The target is the acid stress protein IbaG from Escherichia coli.

Target sequence: MENNEIQSVLMNALSLQEVHVSGDGSHFQVIAVGELFDGMSRVKKQQTVYGPLMEYIADNRIHAVSIKAYTPAEWARDRKLNGF

Starting antibody Fv, with heavy (HC) and light (LC) chains each numbered sequentially: VH: QVQLVESGGGVVRPGRSLRLSCAASGFTFSSYDMNWVRQAPGKGLEWVAYISYNGSEKYYRDSVKGRFTISRDDSKNTLYLQMNSLRTEDTAVYYCAREDELPSPQGIFWYVMDVWGLGTTVTVSS VL: DIVMTQSPLSLSVTPGEPASISCRSSQSLVDPYGINYIDWYLQKPGHSPQLLIYLGSNRLSGVPDRFSGSGSGTEYTLKISRVEAEDVGVYYCMQVLDDKPTFGQGTKLEIK

The predicted pose of the binder on its target:
Amino acid sequence: MENNEIQSVLMNALSLQEVHVSGDGSHFQVIAVGELFDGMSRVKKQQTVYGPLMEYIADNRIHAVSIKAYTPAEWARDRKLNGF
Amino acid sequence: QVQLVESGGGVVRPGRSLRLSCAASGFTFSSYDMNWVRQAPGKGLEWVAYISYNGSEKYYRDSVKGRFTISRDDSKNTLYLQMNSLRTEDTAVYYCAREDELPSPQGIFWYVMDVWGLGTTVTVSS
Amino acid sequence: DIVMTQSPLSLSVTPGEPASISCRSSQSLVDPYGINYIDWYLQKPGHSPQLLIYLGSNRLSGVPDRFSGSGSGTEYTLKISRVEAEDVGVYYCMQVLDDKPTFGQGTKLEIK
């Protein structure tokens, strides 16, 4: 699965301001930025992002995915630490 | 090579304060979330506090909230626990623990406490 | 707070025999995708805790395959297929469903 395909899946399924995907076609890293994460627990943020991806994980189009989820305010503080 | 070393424990009277330190080496400290976990003599494990890698999120067990403050100084590779208004119930060995992401067969990565220190002993008694 | 209840609190096992440790949670730890938010730790005598199993059933690298985790919902089990002398210690389950993890009381495993 391509990085831009994962980005499109997440942007279509969730109300996100930004999605950044990196990876090698099998193992992916996702940064998701959205106001919907405000007030969510760390576990709930993870579940919210990997939910739309689970069908692709189940059919092996995604082998592994690592997720970081931020509100836009959190992302504004942290983007330099993530190389943006 | 990855190592965590706690210090700052001691014997104090109720109502006093202590600051625990956890010195990290062998890894990039600023990239990892950290926890404190304690164990009273002859008792089980009890999670105490969490701090995110950038210090922006902190969580506490209810019994220490308002009395304990978790903090970090990434320039010194050190985690701290400031313990104020100590009670006899706070008597325990205090461990610091690193969180890391591990892959799973389910295809997601998840956070675990993968590296623990040896602990430092806090005794609160009259 | 999610309460984690272990049973038994102590067990004594003949070397080579199986052992089973149960953990019950006050609320479900499984999500709609079948992920179980529970970890298992071992604290050997005189040592700090070490992770054995994460997310219900996944062995940490280097943990022998005689250890297995299973369960769903509110009922979870750690099994040791053939207990060895090095397995002595206190076993803890820990829920990781929310931001305030909680441990079970511990189960002390001894060799007969």

All structures and binding effects here are model predictions, and experiments might show something different.

The first candidate carried HC G107F, at a CDR-H3 glycine whose backbone hydrogen-bonded to that of target Val65. Predicted affinity was slightly lower, so the starting design remained the current lead. The phenylalanine kept the bond and rested against target Ile57 and His63, but HC Phe109 lost target Ala64 and HC Tyr50 lost its hydrogen bond to target Arg42. Those losses may have outweighed the added packing.

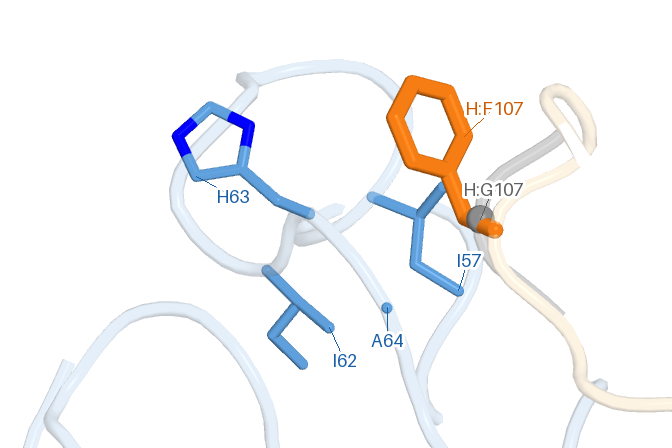
HC G107F beside target Ile57, Ile62, His63 and Ala64, with the old side chain gray, the new one orange and target residues blue. Only one of the repeated predictions is pictured each time, with dashes for its possible hydrogen bonds; the description keeps to bonds found in a majority of the models.

HC E99Q/W110T changed a glutamate salt-bridged to target Arg42 and a tryptophan lying against target Val43 and Gln46. The pair lowered predicted affinity. The glutamine only grazed Arg42, the threonine made no lasting contact, and HC Asp33 also lost its bridge to that arginine. Losing either the charge or the aromatic surface could have been responsible.

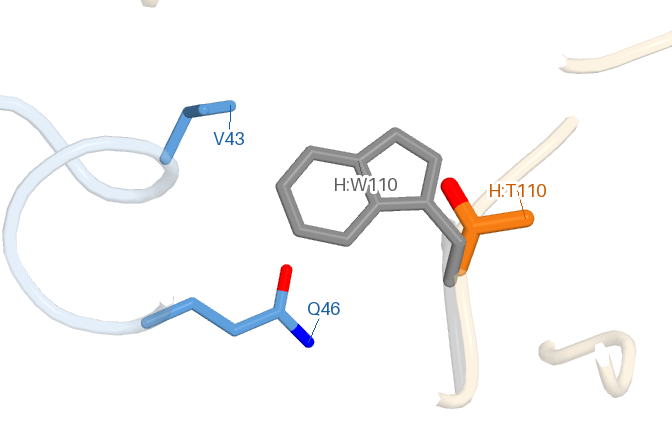
HC W110T with target Val43 and Gln46.

In CDR-H2, HC Y50E/Y53L replaced two tyrosines, the first packed and hydrogen-bonded against target Arg42, the second hydrogen-bonded to target Tyr70 and Asp78. Predicted affinity came out lower. HC Glu50 formed a salt bridge with Arg42, but apparently this did not make up for the missing tyrosine bonds and a lost bridge between HC Glu57 and target Lys45.

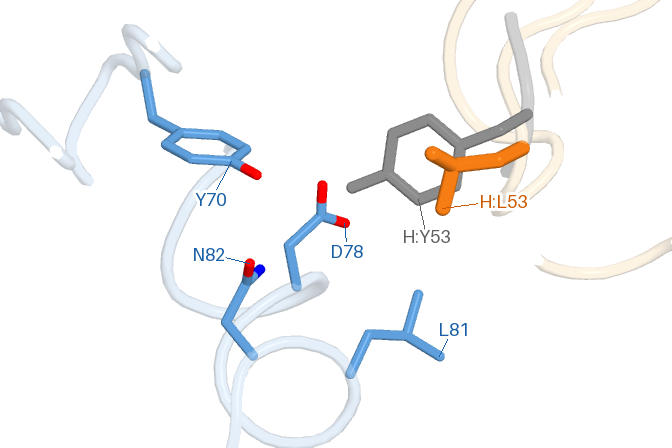
HC Y53L near target Tyr70, Asp78, Leu81 and Asn82.

The next candidate combined HC D33Q, at an aspartate bridged to target Arg42, with LC Y37H, at a tyrosine resting on target Val43. It had lower predicted affinity than the current lead. The glutamine found no stable partner and the histidine scarcely reached Val43, so a charge pair and a hydrophobic contact suffered together, and either may have mattered.

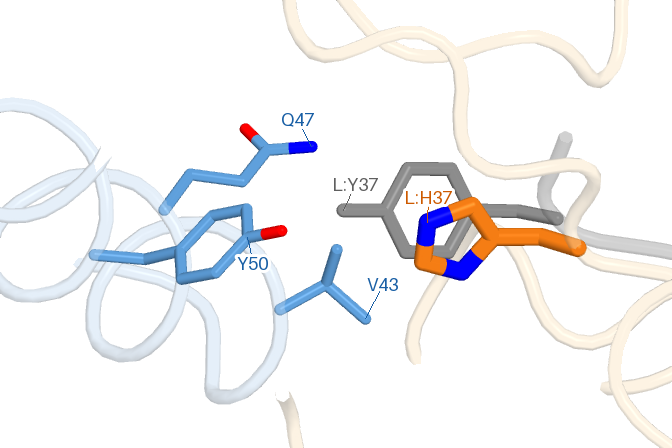
LC Y37H with target Val43, Gln47 and Tyr50.

LC Y37T changed only that CDR-L1 tyrosine over target Val43. Predicted affinity was far lower. The threonine made no steady contact, and HC Trp110 also came away from Val43. The large ring probably both covered this hydrophobic spot and helped position CDR-H3.

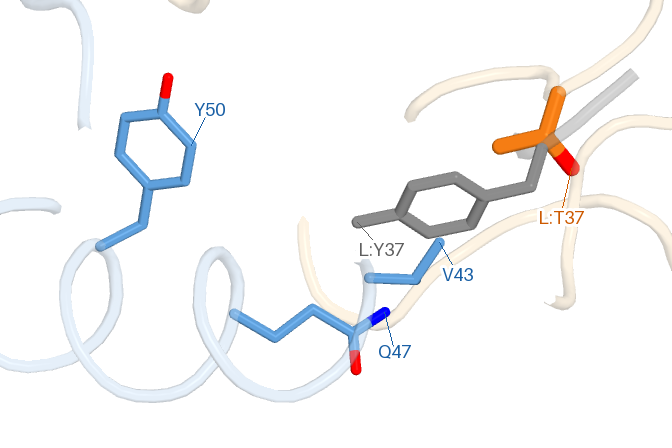
LC Y37T with target Val43, Gln47 and Tyr50.

HC S52K and LC K100P altered two residues that had no consistent contact with the target. Predicted affinity was higher, and this candidate became the current lead. HC Lys52 formed a salt bridge with target Glu74 and a hydrogen bond to the backbone of target Ala69, despite lying near target Lys45. HC Asn54 and Ser56 also gained bonds to Glu74. This polar network is a plausible explanation, although the proline, which stayed off the target, may have helped by shaping CDR-L3.

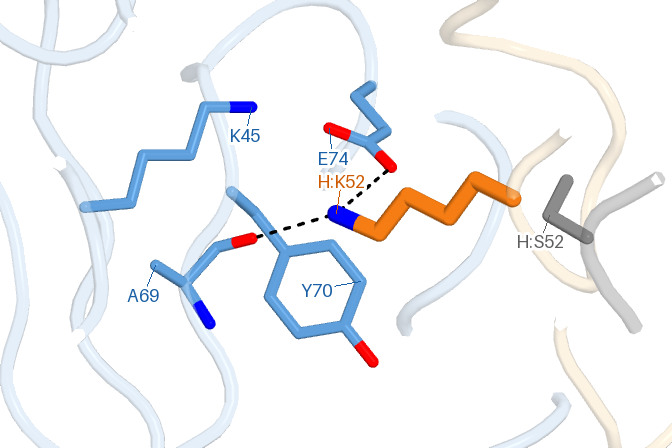
HC S52K among target Lys45, Ala69, Tyr70 and Glu74.

On that background, HC N54S replaced an asparagine bonded to target Glu74 and Asp78, while LC Y37F replaced a tyrosine that no longer touched the target steadily. Predicted affinity was about the same, and neither change was kept. The serine held only Asp78, and the phenylalanine settled on target Val43. HC Lys52 gained a bridge to Asp78 but lost its bond to target Ala69, so gains and losses may have cancelled.

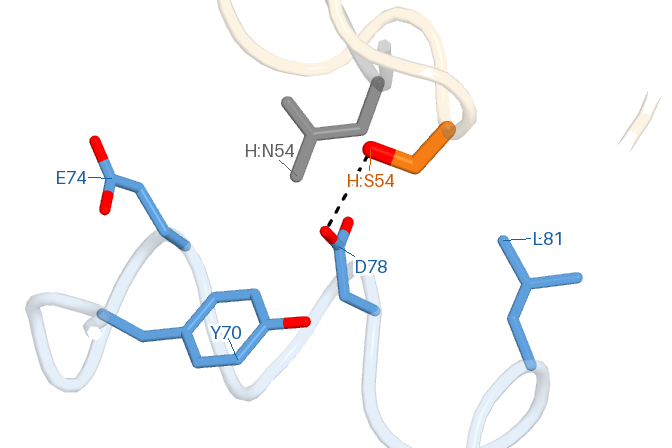
HC N54S with target Tyr70, Glu74, Asp78 and Leu81.

HC Y111E and LC P101E put glutamates in place of a tyrosine packed against target Arg42 and Val43 and a proline with no regular target contact. The result was much lower predicted affinity. LC Glu101 bridged to Arg42, but HC Glu111 held nothing on the target. An extra charge pair seemingly could not replace the aromatic packing, though removing the proline may also have been costly.

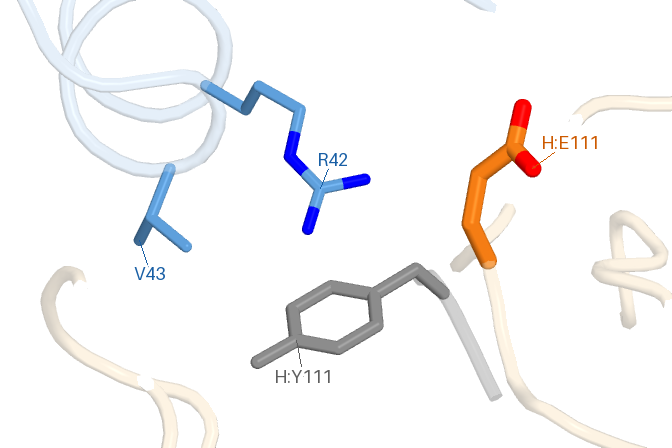
HC Y111E beside target Arg42 and Val43.

HC K52S/Y111N returned the lysine bridging target Glu74 to serine and exchanged the same tyrosine on target Arg42 and Val43 for asparagine. Predicted affinity fell far below that of the current lead. The serine made no lasting contact, the asparagine only brushed Arg42, and the binder shifted as HC Asn54 and Ser56 lost their bonds to Glu74. Weakening two attachment points at once likely explained the size of the drop.

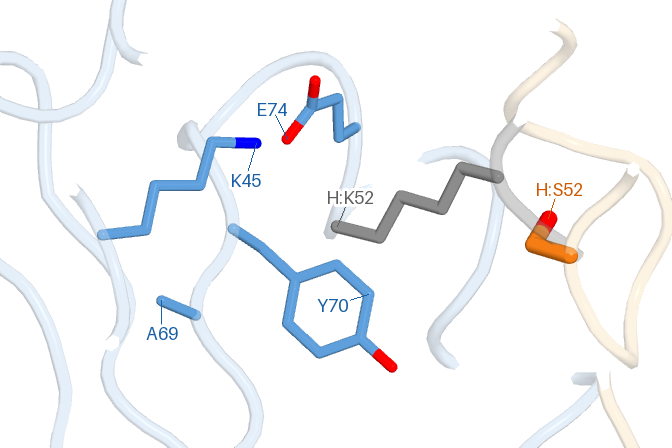
HC K52S among target Lys45, Ala69, Tyr70 and Glu74.

HC Y50E was next paired with LC Y33F; the HC tyrosine had lain against target Arg42, and the LC one against target Met54 and Ala58. This candidate's predicted affinity was far lower. In a shifted pose, the glutamate bridged to Arg42 and the phenylalanine touched target Gly51 and Met54. HC Lys52 lost its bond to target Ala69 and sat near the like charge of Arg42. Both candidates containing HC Y50E fared poorly, which cast suspicion on it without isolating it.

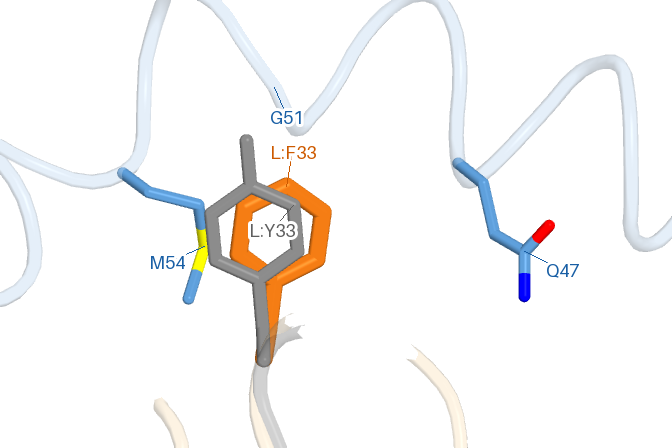
LC Y33F with target Gln47, Gly51 and Met54, the old binder laid onto the new pose.

HC P103E and LC S57F changed a CDR-H3 proline and a CDR-L2 serine, neither in steady contact with the target. Together they gave higher predicted affinity and were carried forward. HC Glu103 hydrogen-bonded to target His27 and packed against target Ala64, extending the interface along the target's strands. That was the more visible explanation, since the phenylalanine found no target partner, but the two were never tested separately.

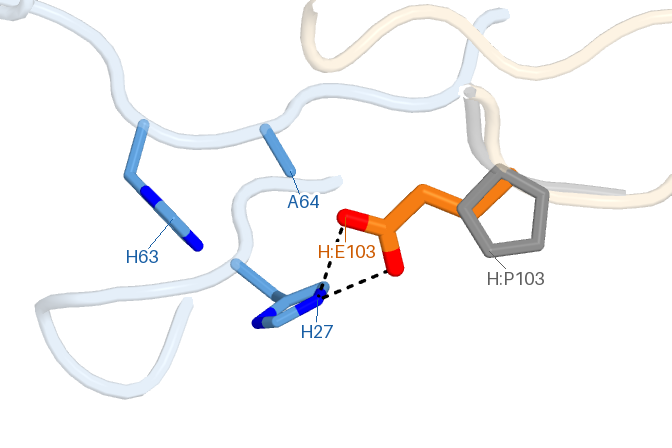
HC P103E near target His27, His63 and Ala64.

LC Y37F was then tried alone, at a tyrosine still lacking a stable target contact. Predicted affinity was essentially unchanged, and the current lead stood. The phenylalanine packed against target Val43 and HC Asp33 regained its bridge to target Arg42, while HC Lys52 lost its bridge to target Glu74. Alongside the earlier threonine and histidine results, this suggested that a large hydrophobic ring mattered here more than the hydroxyl.

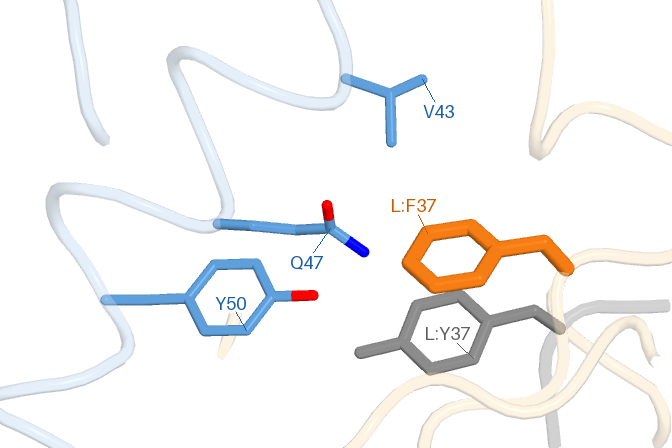
LC Y37F with target Val43, Gln47 and Tyr50.

Another candidate joined LC Y37F to HC D100S, at an aspartate that likewise had no steady target partner. Predicted affinity was lower. The phenylalanine again met target Val43, the serine stayed off the target, and HC Tyr59 lost contacts with target Met40 and Ser41. Because LC Y37F alone had been neutral, the loss pointed to HC D100S, perhaps because the aspartate supported the shape of CDR-H3.

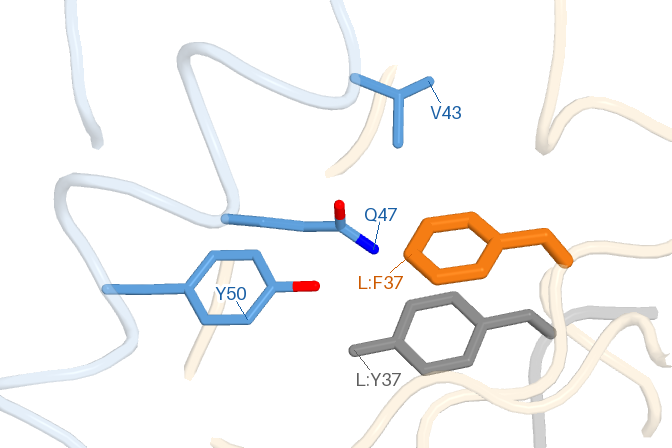
LC Y37F in this paired candidate, beside target Val43, Gln47 and Tyr50.

HC Y59E replaced a tyrosine that hydrogen-bonded to the backbone of target Met40 and leaned on target Ser41 and Arg42. With slightly higher predicted affinity, it became the current lead. The glutamate kept the Ser41 contact and engaged Arg42 through both a salt bridge and a bond to its backbone, which HC Glu57 now also reached. Better charge matching probably just outweighed the loss of the ring.

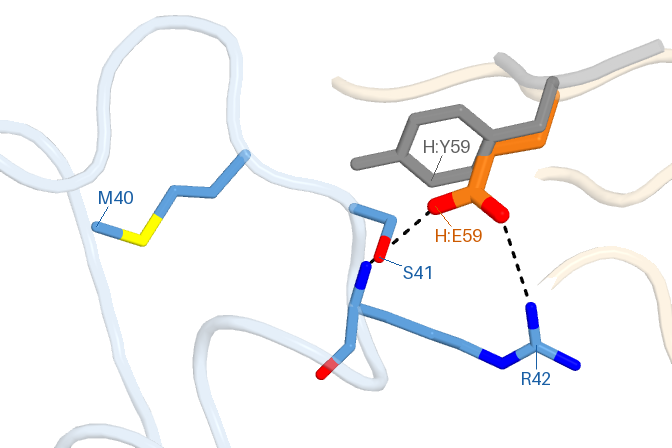
HC Y59E with target Met40, Ser41 and Arg42.

HC N35W enlarged a residue at the fringe of target Arg42, while LC D99Y replaced an aspartate bonded to target Ser41 and touching target Val43. Predicted affinity ended up lower. The tryptophan still hardly reached Arg42, and the tyrosine spread over Ser41, Arg42 and Val43 without the hydrogen bond. HC Glu59 and Glu103 also lost hydrogen bonds, suggesting that the added bulk disturbed well-placed polar contacts.

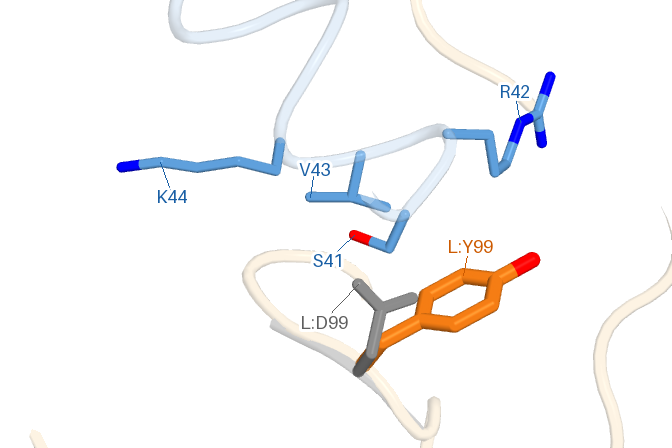
LC D99Y beside target Ser41, Arg42, Val43 and Lys44.

HC Y111D was a single change to the tyrosine lying against target Arg42. It left predicted affinity far lower. The aspartate made no stable contact, and HC Lys52, Glu57 and Glu59 all lost interactions with the target. This isolated a position implicated by the earlier glutamate and asparagine candidates. The site appeared to need a ring against the arginine, for which a short acidic side chain was no substitute.

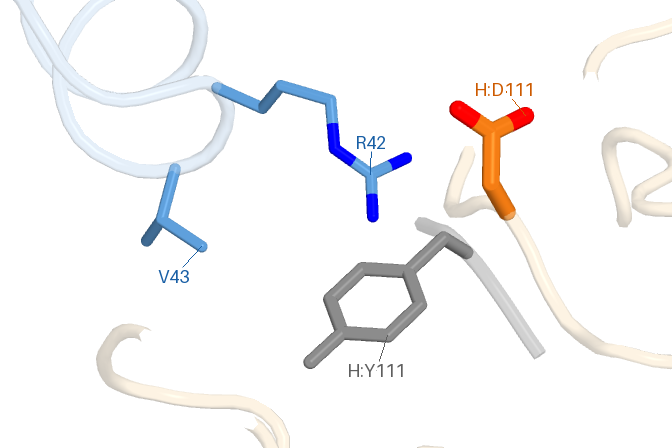
HC Y111D beside target Arg42 and Val43.

HC F109S came with LC L97Y. The phenylalanine had packed against target Val65 and Ser66, with a backbone hydrogen bond to target Tyr50, and the leucine's backbone had bonded to target Gln47. Much lower predicted affinity followed. The serine still touched Ser66 and made backbone bonds to target Gln46 and Val65, but the tyrosine only skimmed the target, the binder moved, and HC Lys52 lost target Glu74. Either lost aromatic packing or crowding by the tyrosine could have caused the shift.

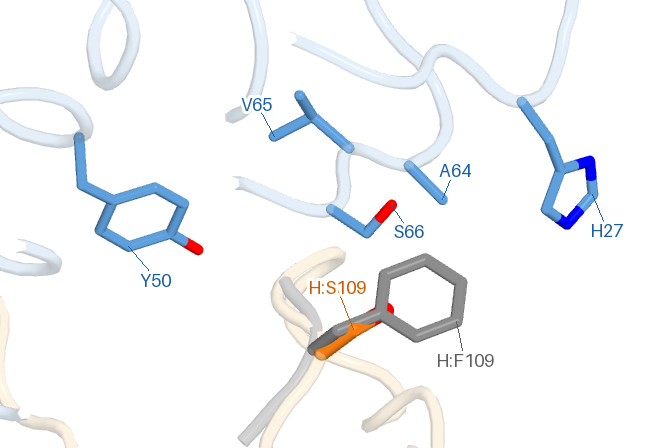
HC F109S with target His27, Tyr50, Ala64, Val65 and Ser66.

HC E59L/F109N changed the glutamate bridged to target Arg42 and the same phenylalanine on target Val65 and Ser66. Predicted affinity was lower, leaving the current lead in place. The leucine made only glancing contact with Arg42, while the asparagine kept touching both strand residues and paired with the Val65 backbone. HC Lys52 again lost its bridge to target Glu74. The missing salt bridges and the smaller side chain may both have contributed.

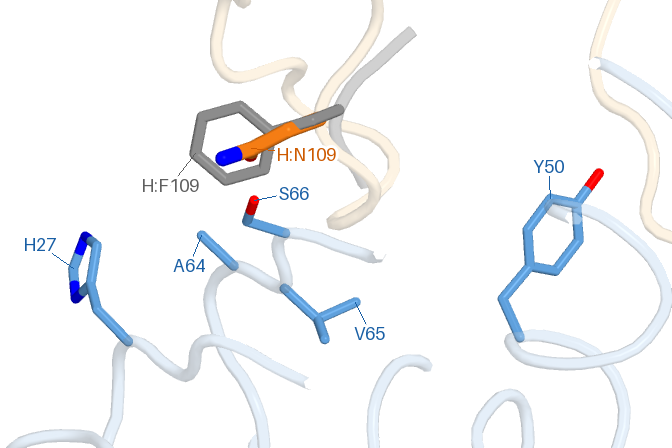
HC F109N with target His27, Tyr50, Ala64, Val65 and Ser66.

The best design overall carried HC S52K/Y59E/P103E and LC S57F/K100P. Its predicted affinity was far higher than that of the start, and its interface was modelled with confidence.

Final sequence: VH: QVQLVESGGGVVRPGRSLRLSCAASGFTFSSYDMNWVRQAPGKGLEWVAYIKYNGSEKEYRDSVKGRFTISRDDSKNTLYLQMNSLRTEDTAVYYCAREDELESPQGIFWYVMDVWGLGTTVTVSS VL: DIVMTQSPLSLSVTPGEPASISCRSSQSLVDPYGINYIDWYLQKPGHSPQLLIYLGFNRLSGVPDRFSGSGSGTEYTLKISRVEAEDVGVYYCMQVLDDPPTFGQGTKLEIK

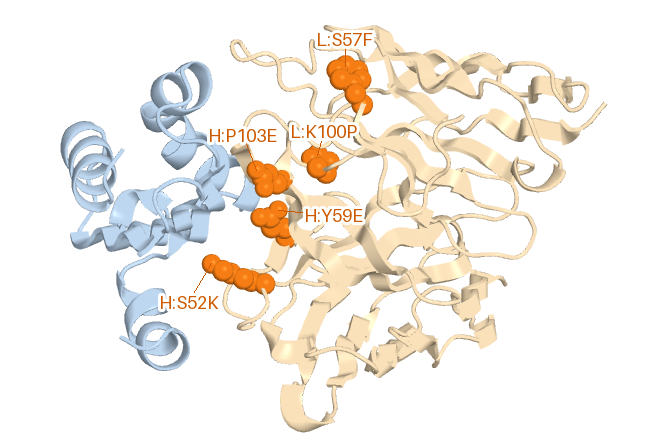
The whole final complex, with the target pale blue, the binder pale orange and side chains that differ from the start as orange spheres.

The predictions favored a binder that surrounded target Arg42 with both acids and aromatic rings: glutamates at HC 59 and 99, and tyrosines at HC 50 and 111. Of these, HC Tyr111 had the strongest support. Around target Glu74 and Asp78 they favored hydrogen-bond donors, with HC Lys52 supplying a positive charge beside HC Tyr53, Asn54 and Ser56, while HC Glu57 paired with target Lys45.

Along the target's strands, the preferred arrangement was glycine at HC 107, phenylalanine at HC 109 and glutamate at HC 103, though the last two were only changed in pairs. HC Ile108, HC Trp110 and LC Tyr33 provided hydrophobic cover for the helical surface from target Val43 to Ala58, and LC Asp99 bonded to target Ser41. LC 37 accepted either tyrosine or phenylalanine.

The predictions argued against trading interface aromatics for small or polar residues, and against placing acids indiscriminately near target Arg42, since several candidates gained a salt bridge there yet lost predicted affinity. Extra bulk that displaced hydrogen bonds was also disfavored, as was replacing HC Asp100, which appeared to matter without steadily touching the target.